# Editing a minibinder against UPF0102 protein KOO61_10355

The starting design is a 93-residue minibinder that lays a strand and a helix against its target, UPF0102 protein KOO61_10355 from Spirochaetales.

Target: MNASRSGSAGERLAAAYLCDYGYQVIERNFRKASGEVDIIAVEGGTIAFCEVKSWERMPISGLEQALSRRKQGRIIRTSLWFLQEHPEFADFQPRFDLLFVSNGSVEHIKNAFDGRGAL

Starting binder: MEIFEYLFKAFKKKKARRAERSFTVKDEEGEEIEISLSIRLSKNGILVEGESEEDGSQVDRRGRVADLEEAEENAQRFVEIVLKYFYLRRKNR

Co-folded model of the target and the binder:
């Protein structure tokens, strides 16, 4: 296993956070050749495709990477595969989010980038 | 600093079970960002909540901490993330 253990723990905290605030987590670590989506969750007719970042403190480079056009494109393309495989969410409004996890705390950035024009 | 002094002063008096304040802060280029912060006593500690919105994007946080020192640290981190995020978002447009 090459993945950071802190990254896995961060995803568990992020998933718990989302559940505590009304989301239903429907998928974790959804992977395609196009990329990966860390958490897919639904709430109130919205399906959120979430990237999770786990850092001791938030470095500017980590935030820049999460917002890069290349990373956004990978998340968007991978979310399209998910929606294609799950027509039950066809009427849900897609949203692309970031969650930052640090010391048991979560900051949730809703609608961090707009991917709907590319869909 | 002064943002947090206003927020925690009412809570320290022990008569308030919550305190809430909205602030305007400036990012690295002088652009103003509005931030709402609240703290609330709960049976499991102190709930720290934050919110900021700009141009269709929203940064939220909710978390419980054991004491006011941790609450202030969490509020400070939230402000820092909001400033960094919206600064980068504007640059990436």

The binder's strand 4 pairs with a target strand, forming backbone hydrogen bonds to target H108 and K110. Its helix 2 covers a nonpolar patch including target M58, I60, L63, L67 and I109.

All structures are models, and each edit's effect on binding is computed, not measured. Every step edits the incumbent, the best binder so far.

## Step 1: R62F/R77F

Q: R62 touches target Y17 and Y21, and R77 forms a salt bridge with target E107. What happens when both become phenylalanine?

A: The pair is computed to be strongly unfavorable, with no reliable placement of the binder. Losing the salt bridge may contribute, but the edits cannot be separated.

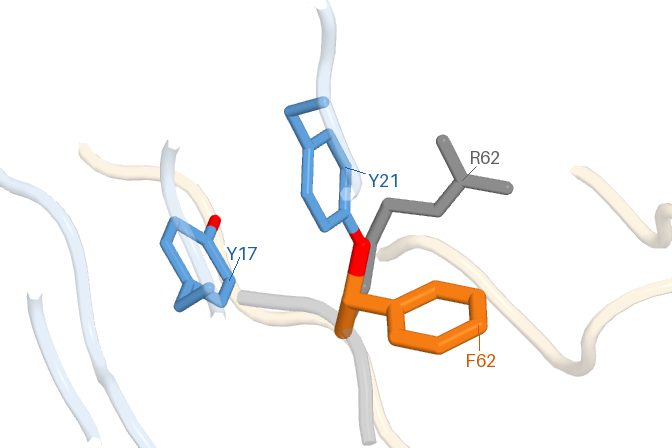
R62F beside target Y17 and Y21, with the old side chain gray, the new one orange and target residues blue. Throughout, dashed lines are the polar contacts of just the one model drawn; the text follows the consensus of the predictions, so the two can differ.

## Step 2: N74Q/F78A

Q: On helix 2, N74 hydrogen-bonds to target S105, while F78 grazes target E107. How does lengthening one and shortening the other fare?

A: This is computed to be highly unfavorable, and the binder's position becomes uncertain. A displaced hydrogen bond or a cavity left by the ring could be responsible.

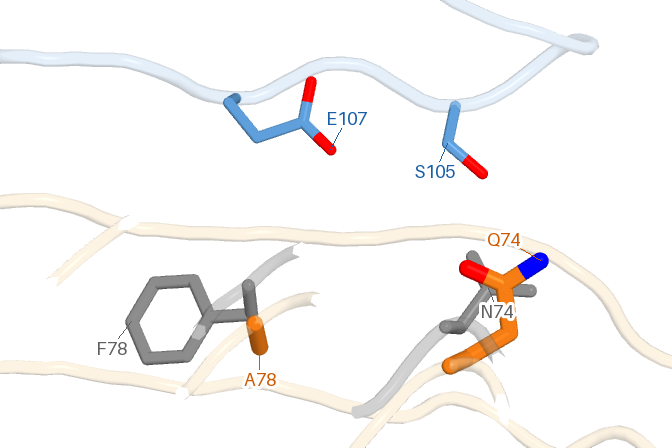
N74Q/F78A with target S105 and E107.

## Step 3: S57E

Q: S57, on strand 4, hydrogen-bonds to the backbone of target K110 and N111. Can glutamate take its place?

A: The edit is computed to be very unfavorable, leaving no convincing complex. A site so near the target backbone probably suits a small hydroxyl better than a long, charged side chain.

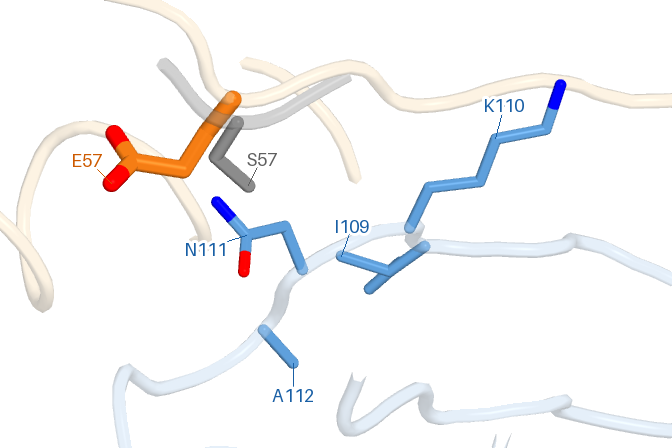
S57E with target I109, K110, N111 and A112.

## Step 4: G63W/K84I

Q: G63 on strand 4 has no consistent target contact, and K84 on helix 2 rests on target I60. What do two hydrophobic replacements do?

A: Together they are computed to be strongly unfavorable. No dependable pose emerges, so crowding by tryptophan is only a possible explanation.

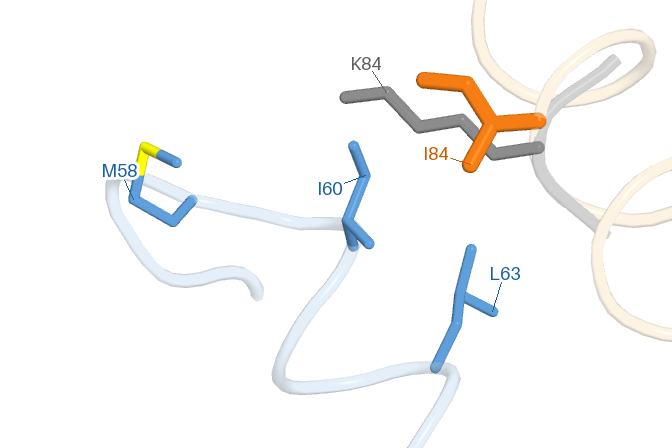
K84I with target M58, I60 and L63.

## Step 5: R77L/F78R

Q: R77 pairs with target E107, which F78 only brushes. What if the arginine moves one position along the helix?

A: The move is computed to be sharply unfavorable, with the docking unresolved. It may both sacrifice the salt bridge and put charge where the binder needs nonpolar packing.

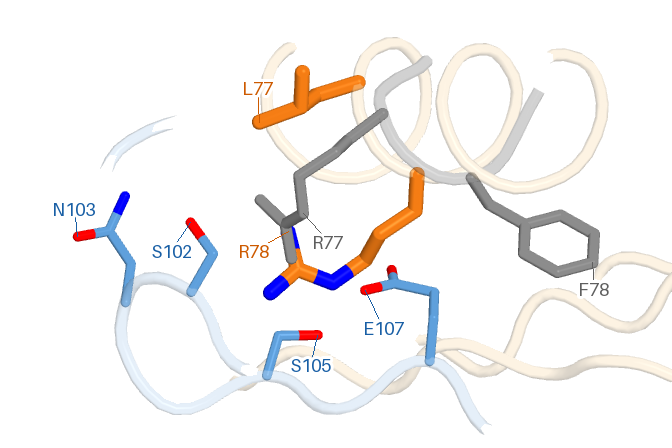
R77L/F78R overlaid on the earlier design's pose, with target S102, N103, S105 and E107.

## Step 6: F78L

Q: F78 hardly reaches target E107. Is leucine an adequate substitute?

A: Even this edit is computed to be strongly unfavorable. L78 has no regular target contact, and binder L88 loses target I60. The slight direct contact cannot explain the penalty, so the ring may instead position helix 2, consistent with steps 2 and 5.

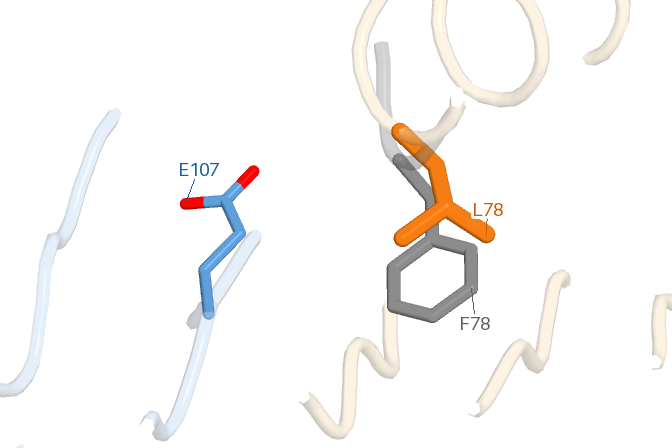
F78L with target E107.

## Step 7: Q58E

Q: Q58, on strand 4, shares a backbone hydrogen bond with target K110. What does a negative charge do here?

A: Q58E is computed to be favorable and enters the incumbent. E58 keeps the backbone bond and adds packing and a salt bridge with target K110. Complementary charge with little change in shape is the likely benefit.

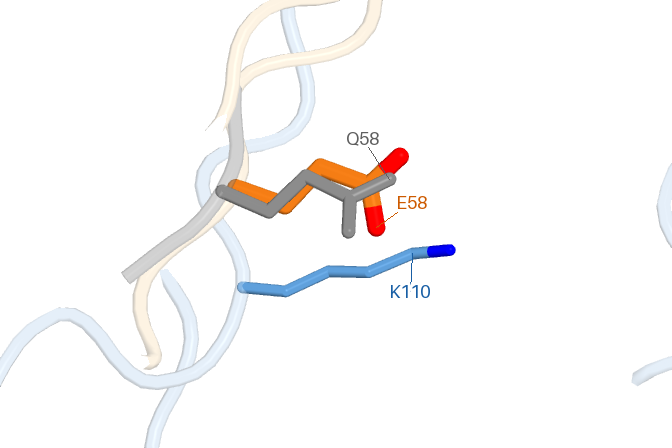
Q58E with target K110.

## Step 8: I81R/Y85F

Q: On helix 2, I81 lies against target M58 and E107, and Y85 against target L67 and I109. How do arginine and phenylalanine compare?

A: The combination is computed to be unfavorable. R81 forms a salt bridge with target E107 but leaves target M58, while F85 adds target L63 and A112. Contacts with target Y21 and S105 vanish elsewhere, so the losses seem to outweigh the gains.

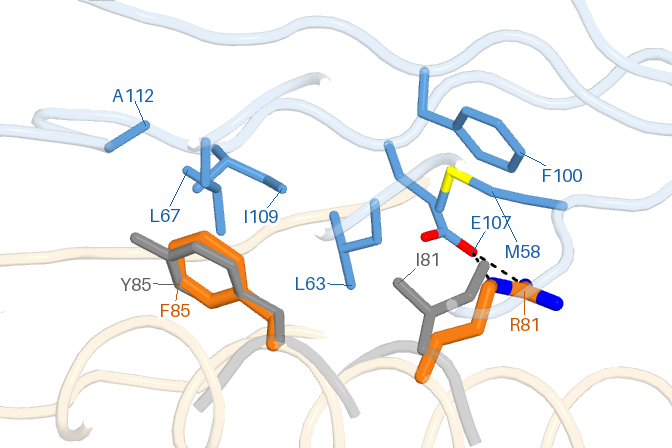
I81R/Y85F with target residues including M58, L63, L67, E107 and I109.

## Step 9: R61F

Q: R61, on strand 4, hydrogen-bonds to target S105 and makes packing and ionic contacts with target E107. Will an aromatic ring serve?

A: It is computed to be highly unfavorable. F61 keeps only the packing against target E107, suggesting that the polar contacts matter in this sequence background.

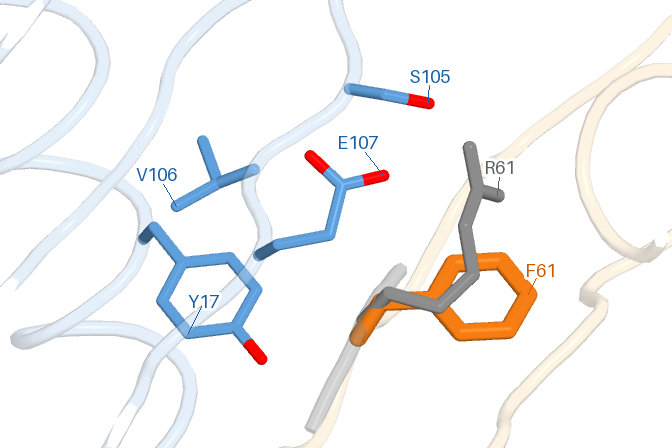
R61F with target Y17, S105, V106 and E107.

## Step 10: R62K/Y85F

Q: In the incumbent, R62 touches target Y17 and Y21 and pairs its backbone with target V106. Y85 meets target L67 and I109. What follows from two conservative edits?

A: They are computed to be favorable, and both carry forward. K62 retains only target Y21, F85 adds target A112, and binder S57 loses its bond to target K110. Removing the hydroxyl may suit the nonpolar patch, though neither edit is tested alone.

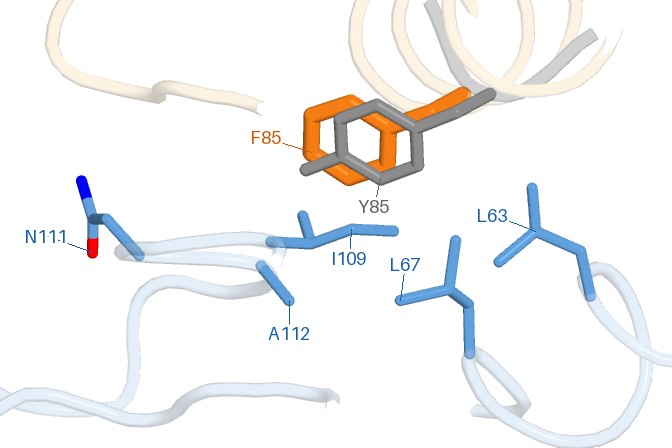
Y85F with target L63, L67, I109, N111 and A112.

## Step 11: R61F/K62V/I81L/N92Q

Q: R61 bonds to target S105 and E107, K62 touches target Y21, and I81 touches target E107. The backbone of loop residue N92 hydrogen-bonds to target R69. What if all four change?

A: The set is computed to be favorable and becomes the incumbent. F61 rests on target E107, while V62 touches target Y17 and restores backbone pairing with target V106. L81 adds target P59, and Q92 bonds to the backbone of target L67.

Valine's preference for strands may help. Since R61F alone is strongly unfavorable in step 9, the other changes apparently offset or alter its effect.

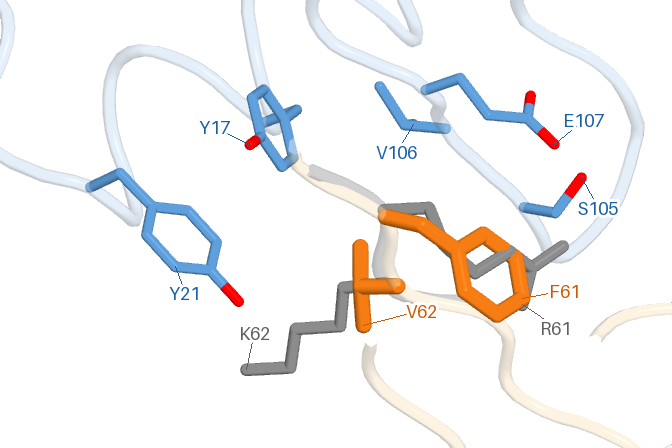
R61F/K62V with target Y17, Y21, S105, V106 and E107.

## Step 12: I35V/L81R

Q: I35 on strand 2 makes no lasting target contact, while L81 sits against target P59 and E107. How do valine and arginine fare?

A: The result is computed to be very unfavorable, without a trustworthy pose. Charge at the edge of the nonpolar patch is one suspect, and looser packing within the binder is another.

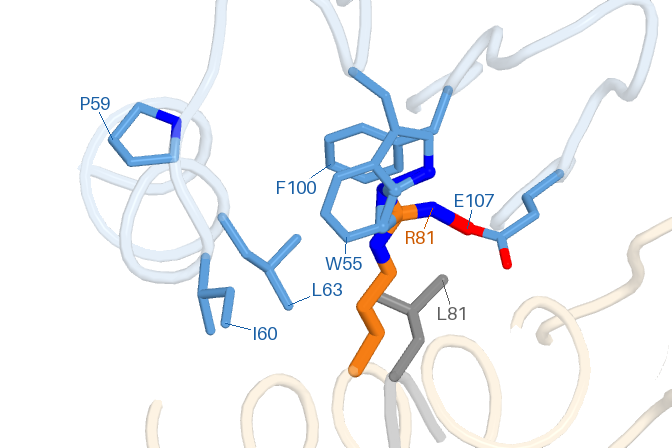
L81R with target W55, P59, I60, L63, F100 and E107.

## Step 13: S57I/E58D/G63R/K84R

Q: S57 bonds to target N111, E58 pairs with target K110, and G63 skims target G104 and S105. K84 lies across target I60 and L63 and forms a salt bridge with target E64. What does replacing them do?

A: These edits are computed to be strongly unfavorable, and the binder cannot be placed reliably. Losing the serine hydroxyl may matter, as in step 3, but any edit could contribute.

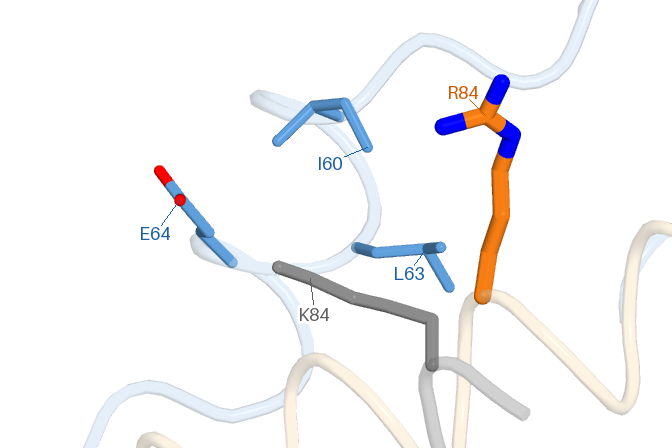
K84R with target I60, L63 and E64.

## Step 14: G63A/L81R

Q: G63 lightly touches target G104 and S105, and L81 contacts target P59 and E107. What comes of adding a methyl group and a charge?

A: The pair is computed to be sharply unfavorable. A63 grazes target S105 and R81 forms a salt bridge with target E107, but the binder shifts and its R64 loses a backbone bond to target G104. Disturbed strand pairing may explain part of the cost.

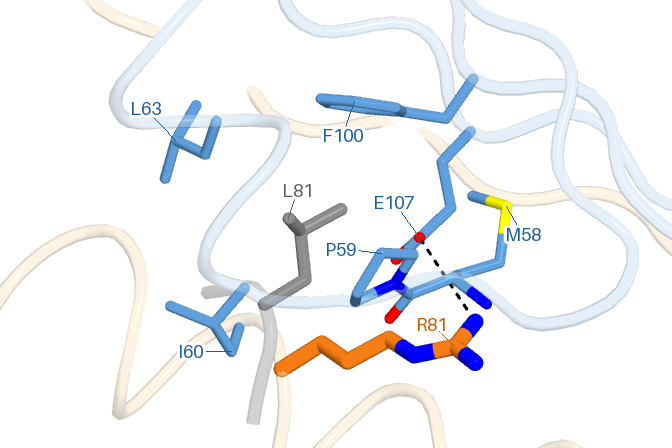
L81R with target M58, P59, I60, L63, F100 and E107.

## Step 15: G56T/V62N/R64S/Q92N

Q: The backbones of G56, V62 and R64 bond to target N111, V106 and G104, respectively. V62 also touches target Y17, and Q92 bonds to target L67. Do small polar residues suit these sites?

A: As a group they are computed to be highly unfavorable, yielding no clear binding arrangement. Asparagine may support the strand less well than valine, though the cause is unresolved.

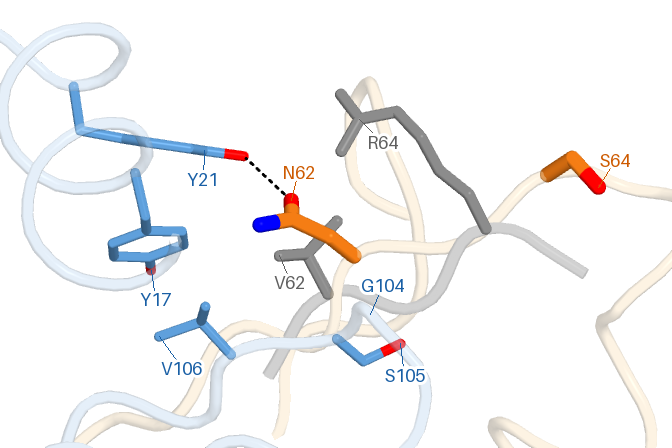
V62N/R64S with target Y17, Y21, G104, S105 and V106.

## Step 16: L81R

Q: L81 nestles against target P59 and E107. What does arginine do on its own?

A: Alone, it is computed to be strongly unfavorable. R81 touches target L63 and forms a salt bridge with target E107 but leaves target P59, while binder F61 gains target S105. The bridge probably cannot repay the cost of partly burying a charge, which fits steps 8, 12 and 14.

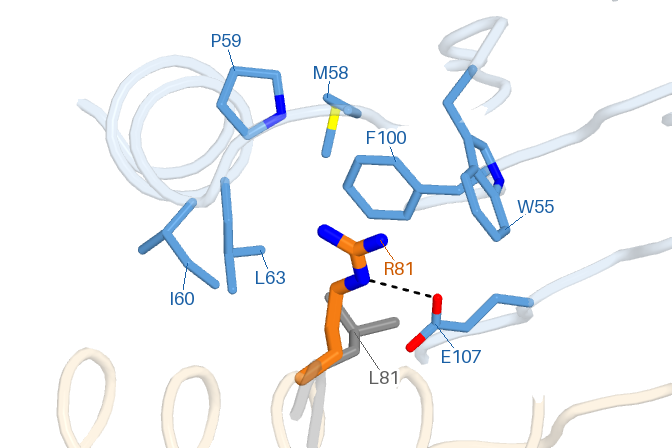
L81R with target residues including M58, P59, L63 and E107.

## Step 17: E53K/R64P

Q: E53 on strand 3 has no stable target contact, while R64 pairs its backbone with target G104. What do a charge reversal and a proline bring?

A: They are computed to be very unfavorable, so the incumbent stands. Neither new residue keeps contact with the target. Proline lacks a backbone NH and probably disrupts the strand pairing, although E53K may also contribute.

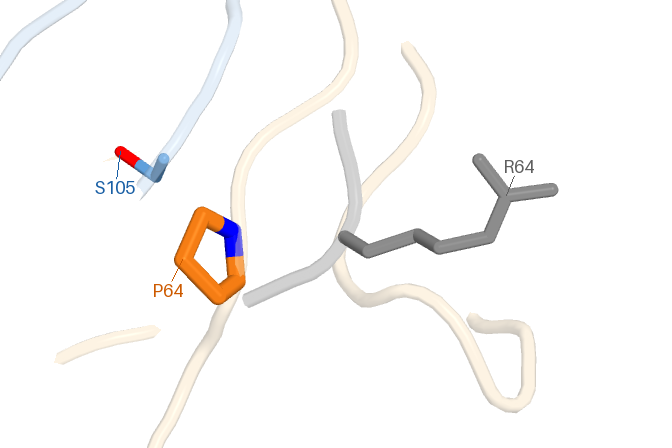
R64P near target S105, with the old binder overlaid on the new pose.

## What this target wants from a binder

The best design comes from step 11 and carries Q58E/R61F/R62V/I81L/Y85F/N92Q. It is computed to be far more favorable than the start, with a confidently modelled interface.

Final binder: MEIFEYLFKAFKKKKARRAERSFTVKDEEGEEIEISLSIRLSKNGILVEGESEEDGSEVDFVGRVADLEEAEENAQRFVELVLKFFYLRRKQR

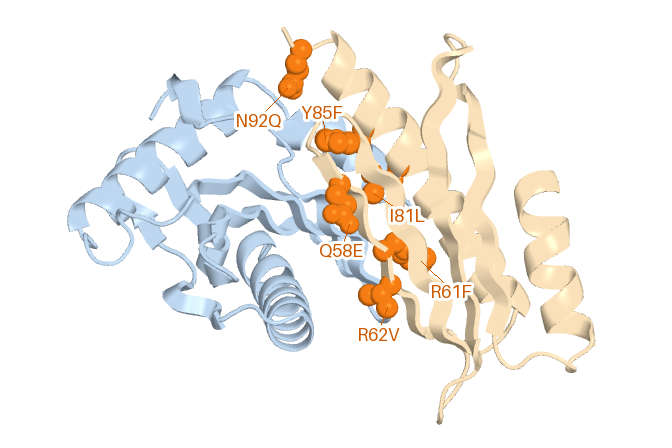
The final complex, with the target pale blue, the binder pale orange and side chains that differ from the start as orange spheres.

The predictions favor an unbroken strand, with binder positions 58, 60, 62 and 64 pairing with the backbone of target K110, H108, V106 and G104. They favor a small hydrogen-bonding serine at 57 and acidic residues at 58 and 60, near target K110. Binder V59, F61 and V62 supply packing, though the last two are supported only in combination with other edits.

On helix 2, they favor nonpolar L81, F85 and L88 over target P59, L63, L67 and I109, with binder K84 reaching target E64. Binder F78 is worth keeping despite its scant target contact.

They argue against glutamate at 57 and arginine at 81, even though the latter makes a salt bridge. Replacing binder G63 or putting proline at 64 also looks risky, although that evidence comes only from combined edits.